# Nanobody substitutions against murein DD-endopeptidase MepS

The target was murein DD-endopeptidase MepS/murein LD-carboxypeptidase.

Target sequence: MKPRLSHALLFVPFLLLAGCSSSSKPHKTAAQSSHSTIDGGSDDLIPVIAALHDQMHSWEGTPYEWGGTEQSGVDCSGFVWRTLKDRFNLPMERITTRELLHMGERVSPRQLRPGDLVFFRIKGGMHVGFYDTDRNFLHASTSQGVMRSSLDNPYWQSVFYQARRLPKEYNAQITMNNDNLHLAKNR

Starting nanobody (VHH), numbered sequentially along the chain: QVQLQESGGGLVQAGGSLRLSCAASGRLFWIYSLGWYRQAPGKERELVATISLGGITNYADSVRGRFTIARDNAKNTVYLQMNSLNPEDTAVYYCNARLKIEGEPEPKQYWGQGTQVTVSS

Backbone model:
Amino acid sequence: MKPRLSHALLFVPFLLLAGCSSSSKPHKTAAQSSHSTIDGGSDDLIPVIAALHDQMHSWEGTPYEWGGTEQSGVDCSGFVWRTLKDRFNLPMERITTRELLHMGERVSPRQLRPGDLVFFRIKGGMHVGFYDTDRNFLHASTSQGVMRSSLDNPYWQSVFYQARRLPKEYNAQITMNNDNLHLAKNR
Amino acid sequence: QVQLQESGGGLVQAGGSLRLSCAASGRLFWIYSLGWYRQAPGKERELVATISLGGITNYADSVRGRFTIARDNAKNTVYLQMNSLNPEDTAVYYCNARLKIEGEPEPKQYWGQGTQVTVSS
Repeated sequence: MKPRLSHALLFVPFLLLAGCSSSSKPHKTAAQSSHSTIDGGSDDLIPVIAALHDQMHSWEGTPYEWGGTEQSGVDCSGFVWRTLKDRFNLPMERITTRELLHMGERVSPRQLRPGDLVFFRIKGGMHVGFYDTDRNFLHASTSQGVMRSSLDNPYWQSVFYQARRLPKEYNAQITMNNDNLHLAKNR
Repeated sequence: QVQLQESGGGLVQAGGSLRLSCAASGRLFWIYSLGWYRQAPGKERELVATISLGGITNYADSVRGRFTIARDNAKNTVYLQMNSLNPEDTAVYYCNARLKIEGEPEPKQYWGQGTQVTVSS
């Protein structure tokens, strides 16, 4: 069900902590429809937006669990890694928030676009999520699980650290549910 | 899929320095873990240094403090800076790219052809 969060986080990785308290329960719509894949590698953001929305629809409310990578429990870098692996077809090994911080190129917070990574320095270490639209970002919150939060929220503004854009190959193939197929075709 | 080509080897006097480069072709270089290995005549290939996709480095004890591995994802290149060389560093140096895929028993690995480093006393 859950990896134990007992005192392992007290002495092991400083960078794996997300410092917010957690709550919530997973609601899993576990039934998967068939998937389609779009040939990415361009600056077209419609497929990225659709993939992030599909991921949120599937994962929203997943409880926070340190070290977790499943819909029964996930941490902030775990949610990012699963999204990259499952939606963006990047067969990368499980990586930490600290490792993600060294990937891609730094981008100005005034030039964020969907799919950029946003990093926050919170109590207990570095936190990460995906920039979405309208100054929102998607992340696994320790207090509320997987959710959308706002960069206009004063707390998130005060702890904002950096944004990064992954290399363009990250858009090479994007997996979406069939329900979004017409969006992918119409970009 | 990834093709690797080393350069920068050669003959150098003890105490000297060399910088090896490994140029990669192929897609998704930035998600690979990269490494340098070496093989002296009559010996097994041994690990020298690795650098993960997130930049975490690891070194063999025999080279720690003298060698530095670095990667430049914009140039699809991994480097090995070798300082304070001694004759025991003489070997063929190989570049390695490694991709661990969840659910598969073996990582995919790709090797360069190697570059000779010879350290004279």

All structures and binding outcomes described here were computed, and none was measured experimentally.

## G55→R, E102→Y and Q109→D

The first mutant combined G55→R in CDR2 with E102→Y and Q109→D in CDR3, and the predicted effect was positive. Binder E102 had rested against target W81 and formed a salt bridge with K85, both on a helix. Tyrosine gave up the bridge but lay against both side chains, and its backbone hydrogen-bonded to that of target P91. Binder R55 reached the backbone of target H102 with a hydrogen bond, where glycine had made no lasting contact. Position 109 had no stable partner before or after.

Elsewhere, binder K100 gained a backbone hydrogen bond with target E93, L28 gained one with target E169, and L99 settled against target M92. Binder I31 and L53 lost contact with that methionine, and L53 also left target E93. The new backbone pairing may have steadied CDR3 along the target loop, but no single substitution could be credited. This mutant became the parent sequence.

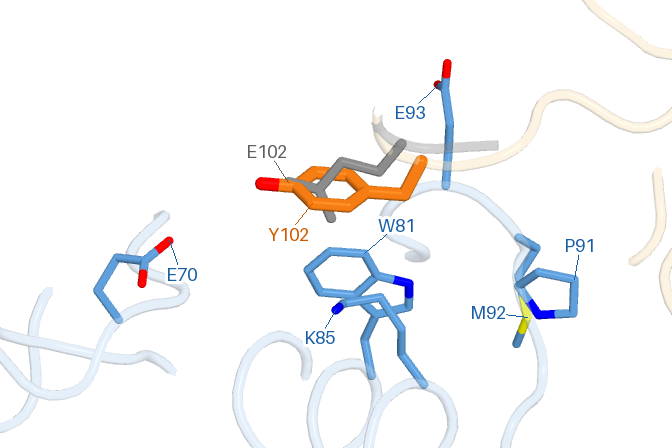
E102→Y near target W81, K85 and P91, with the old side chain in gray, the new one in orange and target residues in blue. Here and below, any dashes link polar atoms that lie close in one sampled model; the description keeps to bonds found in a majority of the models.

## K100→Y

K100→Y in CDR3 was expected to reduce affinity. The lysine had met target E93 through side-chain packing, a backbone hydrogen bond and a salt bridge. Tyrosine preserved the packing and the hydrogen bond but had no positive charge to offer the glutamate, which probably accounted for the decline. Lysine was retained.

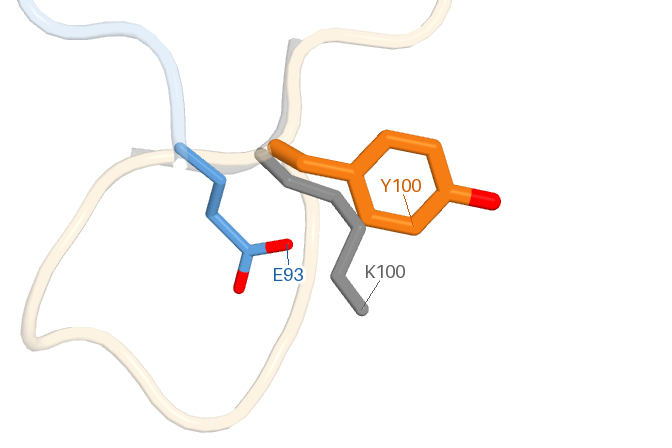
K100→Y beside target E93.

## Y102→I

The predicted effect of Y102→I was strongly negative. The mutant could not be placed reliably on the target, so no isoleucine contacts could be assigned. A shorter, β-branched side chain may have been unable to span target W81 and K85 as the tyrosine ring had. The parent sequence stayed unchanged.

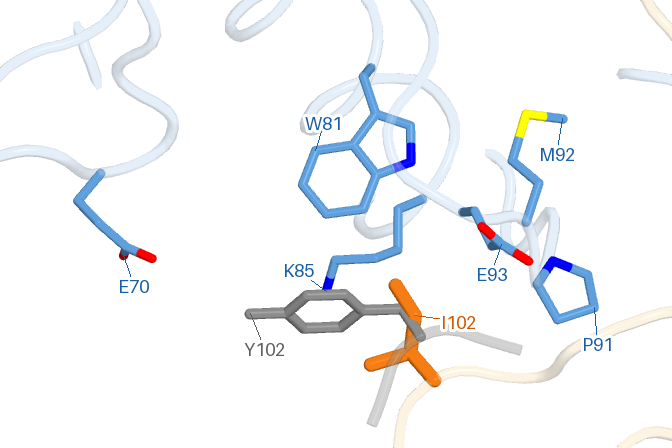
Y102→I with target W81, K85 and the P91–E93 segment.

## Y102→M

Y102→M was expected to reduce affinity sharply, and the binding geometry was left uncertain. Methionine is longer and more flexible than isoleucine, but it lacks the flat ring that tyrosine laid against target W81 and K85. Hydrophobicity alone appeared insufficient here, and tyrosine stayed.

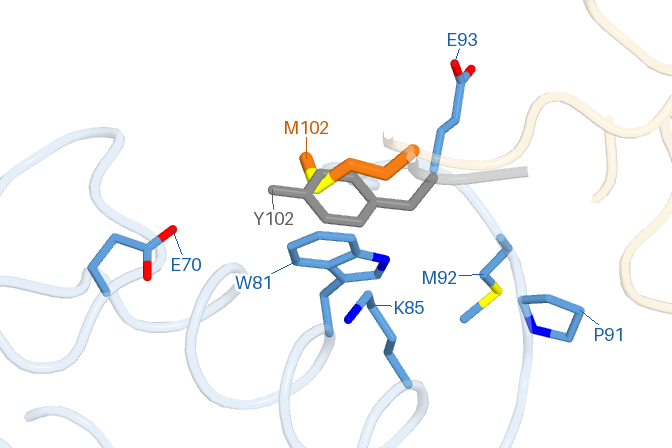
Y102→M near target W81, K85 and P91.

## W30→F

In CDR1, W30→F was expected to enhance affinity. The tryptophan had sat in a largely hydrophobic patch formed by target L90, M103, L166, P167, E169 and Y170, and had hydrogen-bonded to E169. Phenylalanine lost that bond and the L166 contact while keeping the rest of the packing.

Binder I31 regained target M92 and binder R55 formed a salt bridge with target E105, although binder L28 no longer leaned on target E169. The smaller ring may have let the nanobody seat itself better, outweighing the lost contacts. F30 was carried into the parent sequence.

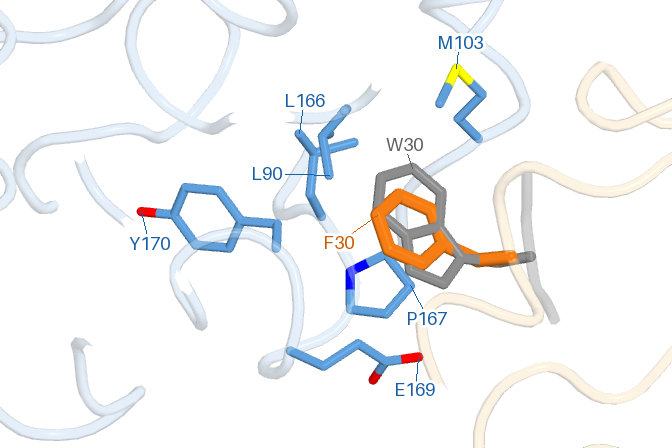
W30→F among target L90, M103, L166, P167, E169 and Y170.

## L99→N

For L99→N in CDR3, the predicted effect was large and negative, and no dependable model of the complex emerged. The leucine had made a nonpolar contact with target M92. A polar amide is a poor partner for methionine and is costly to bury without hydrogen bonds, which could explain the result. Leucine was kept.

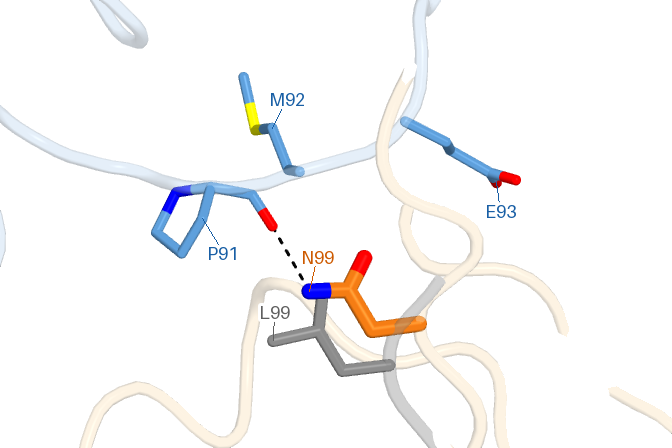
L99→N next to target P91, M92 and E93.

## Y102→M, revisited

Made in the parent sequence that now carried F30, Y102→M was again expected to reduce affinity greatly. This time the contacts could be read. Methionine still touched target W81, but the K85 packing and the backbone hydrogen bond with target P91 were gone. Binder I101 came to rest on that proline, and binder R55 lost its salt bridge with target E105.

These changes suggested that the tyrosine helped position the CDR3 backbone as well as covering the helix. It remained in place.

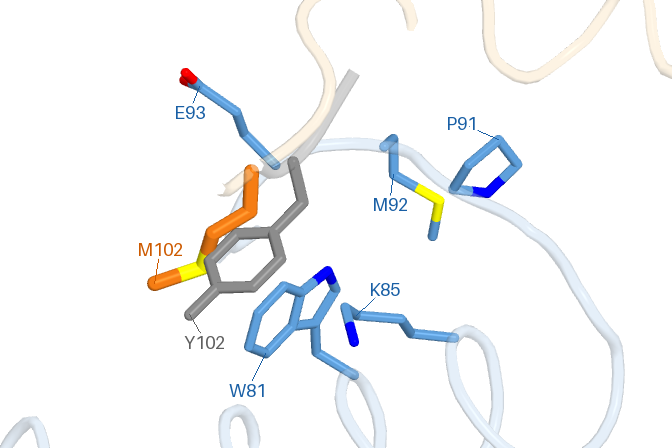
Y102→M shown with target W81, K85, P91, M92 and E93.

## E106→Q

The predicted effect of E106→Q in CDR3 was neutral. Neither glutamate nor glutamine made a persistent contact with the target, consistent with the charge at this position mattering little. The substitution was not adopted.

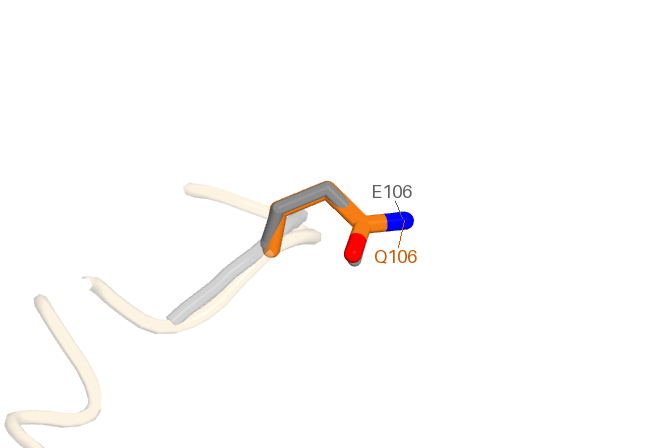
E106→Q, with no target residue near enough to be drawn.

## F29→Y

F29→Y in CDR1 was expected to reduce affinity substantially, and the mutant had no well-defined placement. The phenylalanine had only grazed target E169, so interface contacts did not explain the loss. One possibility was that the ring supported CDR1 from within the nanobody, where an added hydroxyl fitted poorly. The parent sequence kept F29.

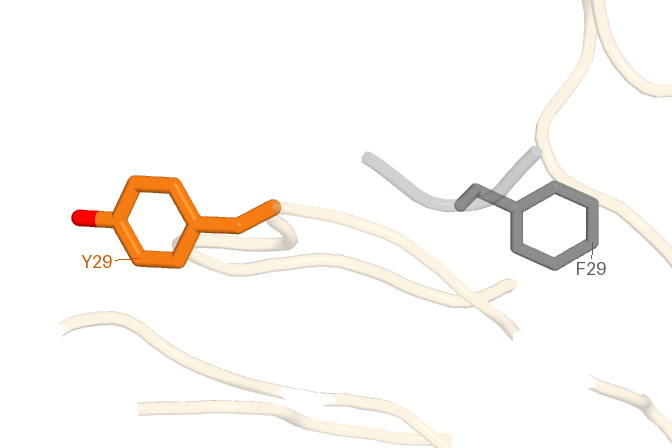
F29→Y laid onto the earlier design's pose, with no target residue close enough to be drawn.

## F30→L, L53→Y and Y102→F

Together, F30→L, L53→Y and Y102→F had a strongly negative predicted effect and left the complex unresolved. The substitutions removed the ring from the target patch around L90 and Y170, enlarged the CDR2 side chain against target M103, and took the hydroxyl from the ring beside target W81 and K85. Any of them could have been responsible, so this mutant did not establish whether the hydroxyl mattered. None was kept.

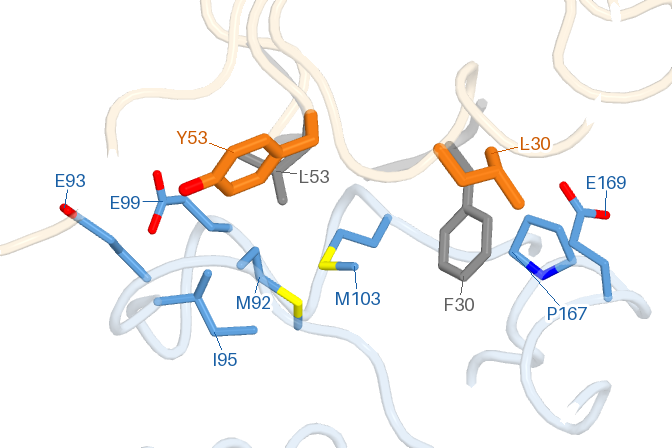
F30→L and L53→Y laid onto the earlier design's pose, near target M92, E93, I95, E99, M103, P167 and E169.

## I31→W

A steep reduction in affinity was expected from I31→W in CDR1, which yielded no trustworthy binding arrangement. The isoleucine had fitted against target P91 and M92. The much larger indole may have crowded this loop and displaced neighboring binder residues. Isoleucine was retained.

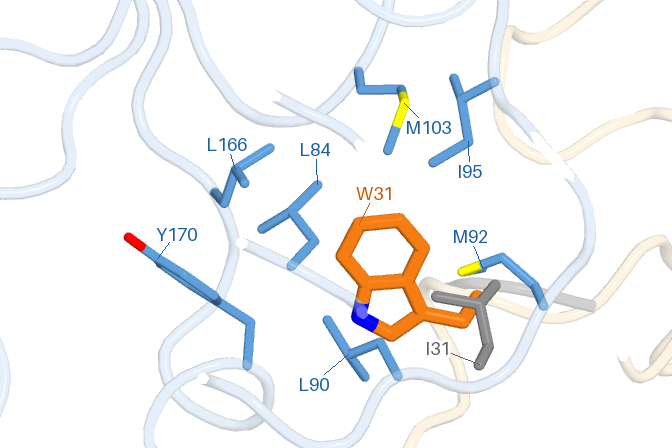
I31→W with target L84, L90, M92, I95, M103, L166 and Y170.

## L28→E, I31→M and I101→Y

The mutant carrying L28→E, I31→M and I101→Y was expected to reduce affinity markedly, and its position on the target was uncertain. Glutamate replaced a nonpolar contact with target L90 and may have been repelled by nearby target E169. Methionine altered the shape presented to target P91 and M92, while tyrosine added bulk where isoleucine had only brushed target P91 and E93. The individual effects could not be separated, and the parent sequence stood.

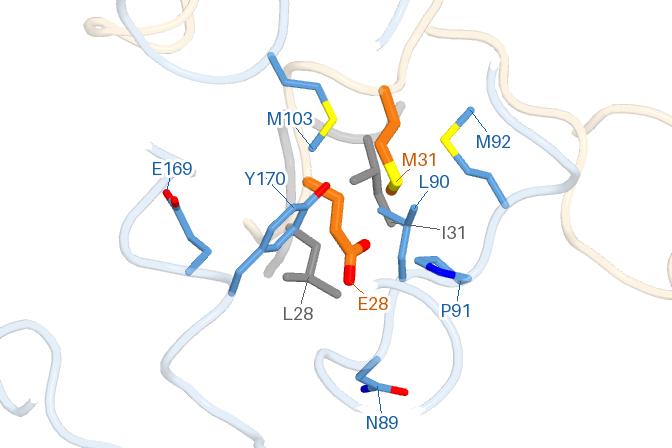
I31→M and L28→E near target N89–M92, M103, E169 and Y170.

## F30→L, I31→V and L99→F

With F30→L, I31→V and L99→F, the predicted effect was heavily negative, and the modeling did not settle on a credible complex. All the new side chains were hydrophobic, but those in CDR1 were smaller and the one facing target M92 from CDR3 was larger. A poorer shape match along target L90–M92 was plausible, though no one substitution could be blamed. All were discarded.

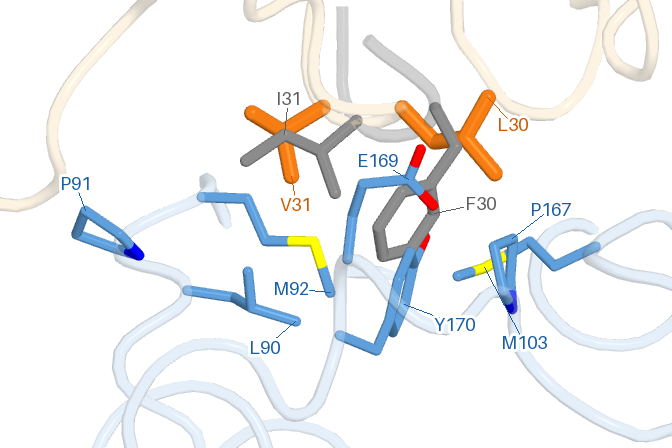
F30→L and I31→V with target L90–M92, M103, P167, E169 and Y170.

## L28→W

L28→W in CDR1 was expected to enhance affinity. Leucine had contacted only target L90. Tryptophan spread across target N89, L90, P91 and E169, and hydrogen-bonded to the E169 backbone. Its broad ring and NH donor seemed well suited to linking the target loop with the helix carrying E169. This mutant became the parent sequence.

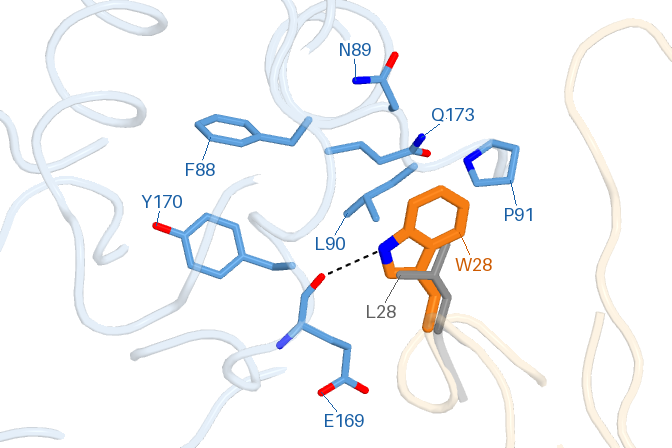
L28→W beside target F88–P91, E169, Y170 and Q173.

## R27→K, L53→F and Y102→L

Combining R27→K, L53→F and Y102→L was expected to reduce affinity severely, with no reliable placement of the nanobody. Binder R27 had lain against target Q173 and hydrogen-bonded to it, which the shorter lysine might not reproduce. Phenylalanine added bulk against target M103, and leucine removed the ring facing target W81 and K85. The earlier aliphatic substitutions at binder position 102 made Y102→L a likely contributor, but it was not isolated. The parent sequence was kept.

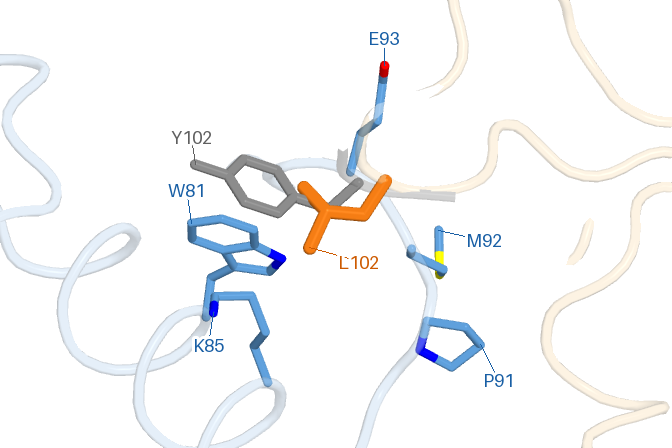
Y102→L near target W81, K85 and P91–E93.

## Final design and target preferences

The best design carried L28→W, W30→F, G55→R, E102→Y and Q109→D. Its predicted effect relative to the start was strongly positive, and the modeled interface was moderately confident.

Final sequence: QVQLQESGGGLVQAGGSLRLSCAASGRWFFIYSLGWYRQAPGKERELVATISLGRITNYADSVRGRFTIARDNAKNTVYLQMNSLNPEDTAVYYCNARLKIYGEPEPKDYWGQGTQVTVSS

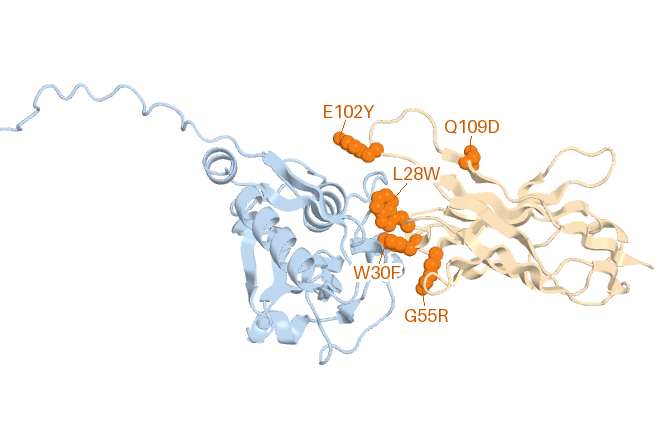
The whole final complex, with the target in pale blue, the binder in pale orange and side chains that differ from the start as orange spheres.

The predictions favored a binder fitted closely along the target's N89–E93 loop, with aromatic rings reaching the neighboring helices. Binder position 28 preferred a broad tryptophan over target N89–P91 and E169. Position 30 preferred phenylalanine to tryptophan in the patch around target L90, M103 and Y170. At position 102, tyrosine covered target W81 and K85 while pairing its backbone with P91.

Medium-sized aliphatic residues suited binder positions 31 and 99, against target P91 and M92. Binder L53 stayed against target M103, although it was never varied alone. Basic side chains served the polar contacts, with binder K100 at target E93, R55 at H102 and E105, and R27 at Q173. Only K100 was tested individually, and its salt bridge was absent from the final model.

The predictions argued against isoleucine or methionine at binder position 102, a bulky ring at 31, a polar amide at 99 and loss of the lysine at 100. They also favored leaving F29 unchanged, despite its slight contact with the target.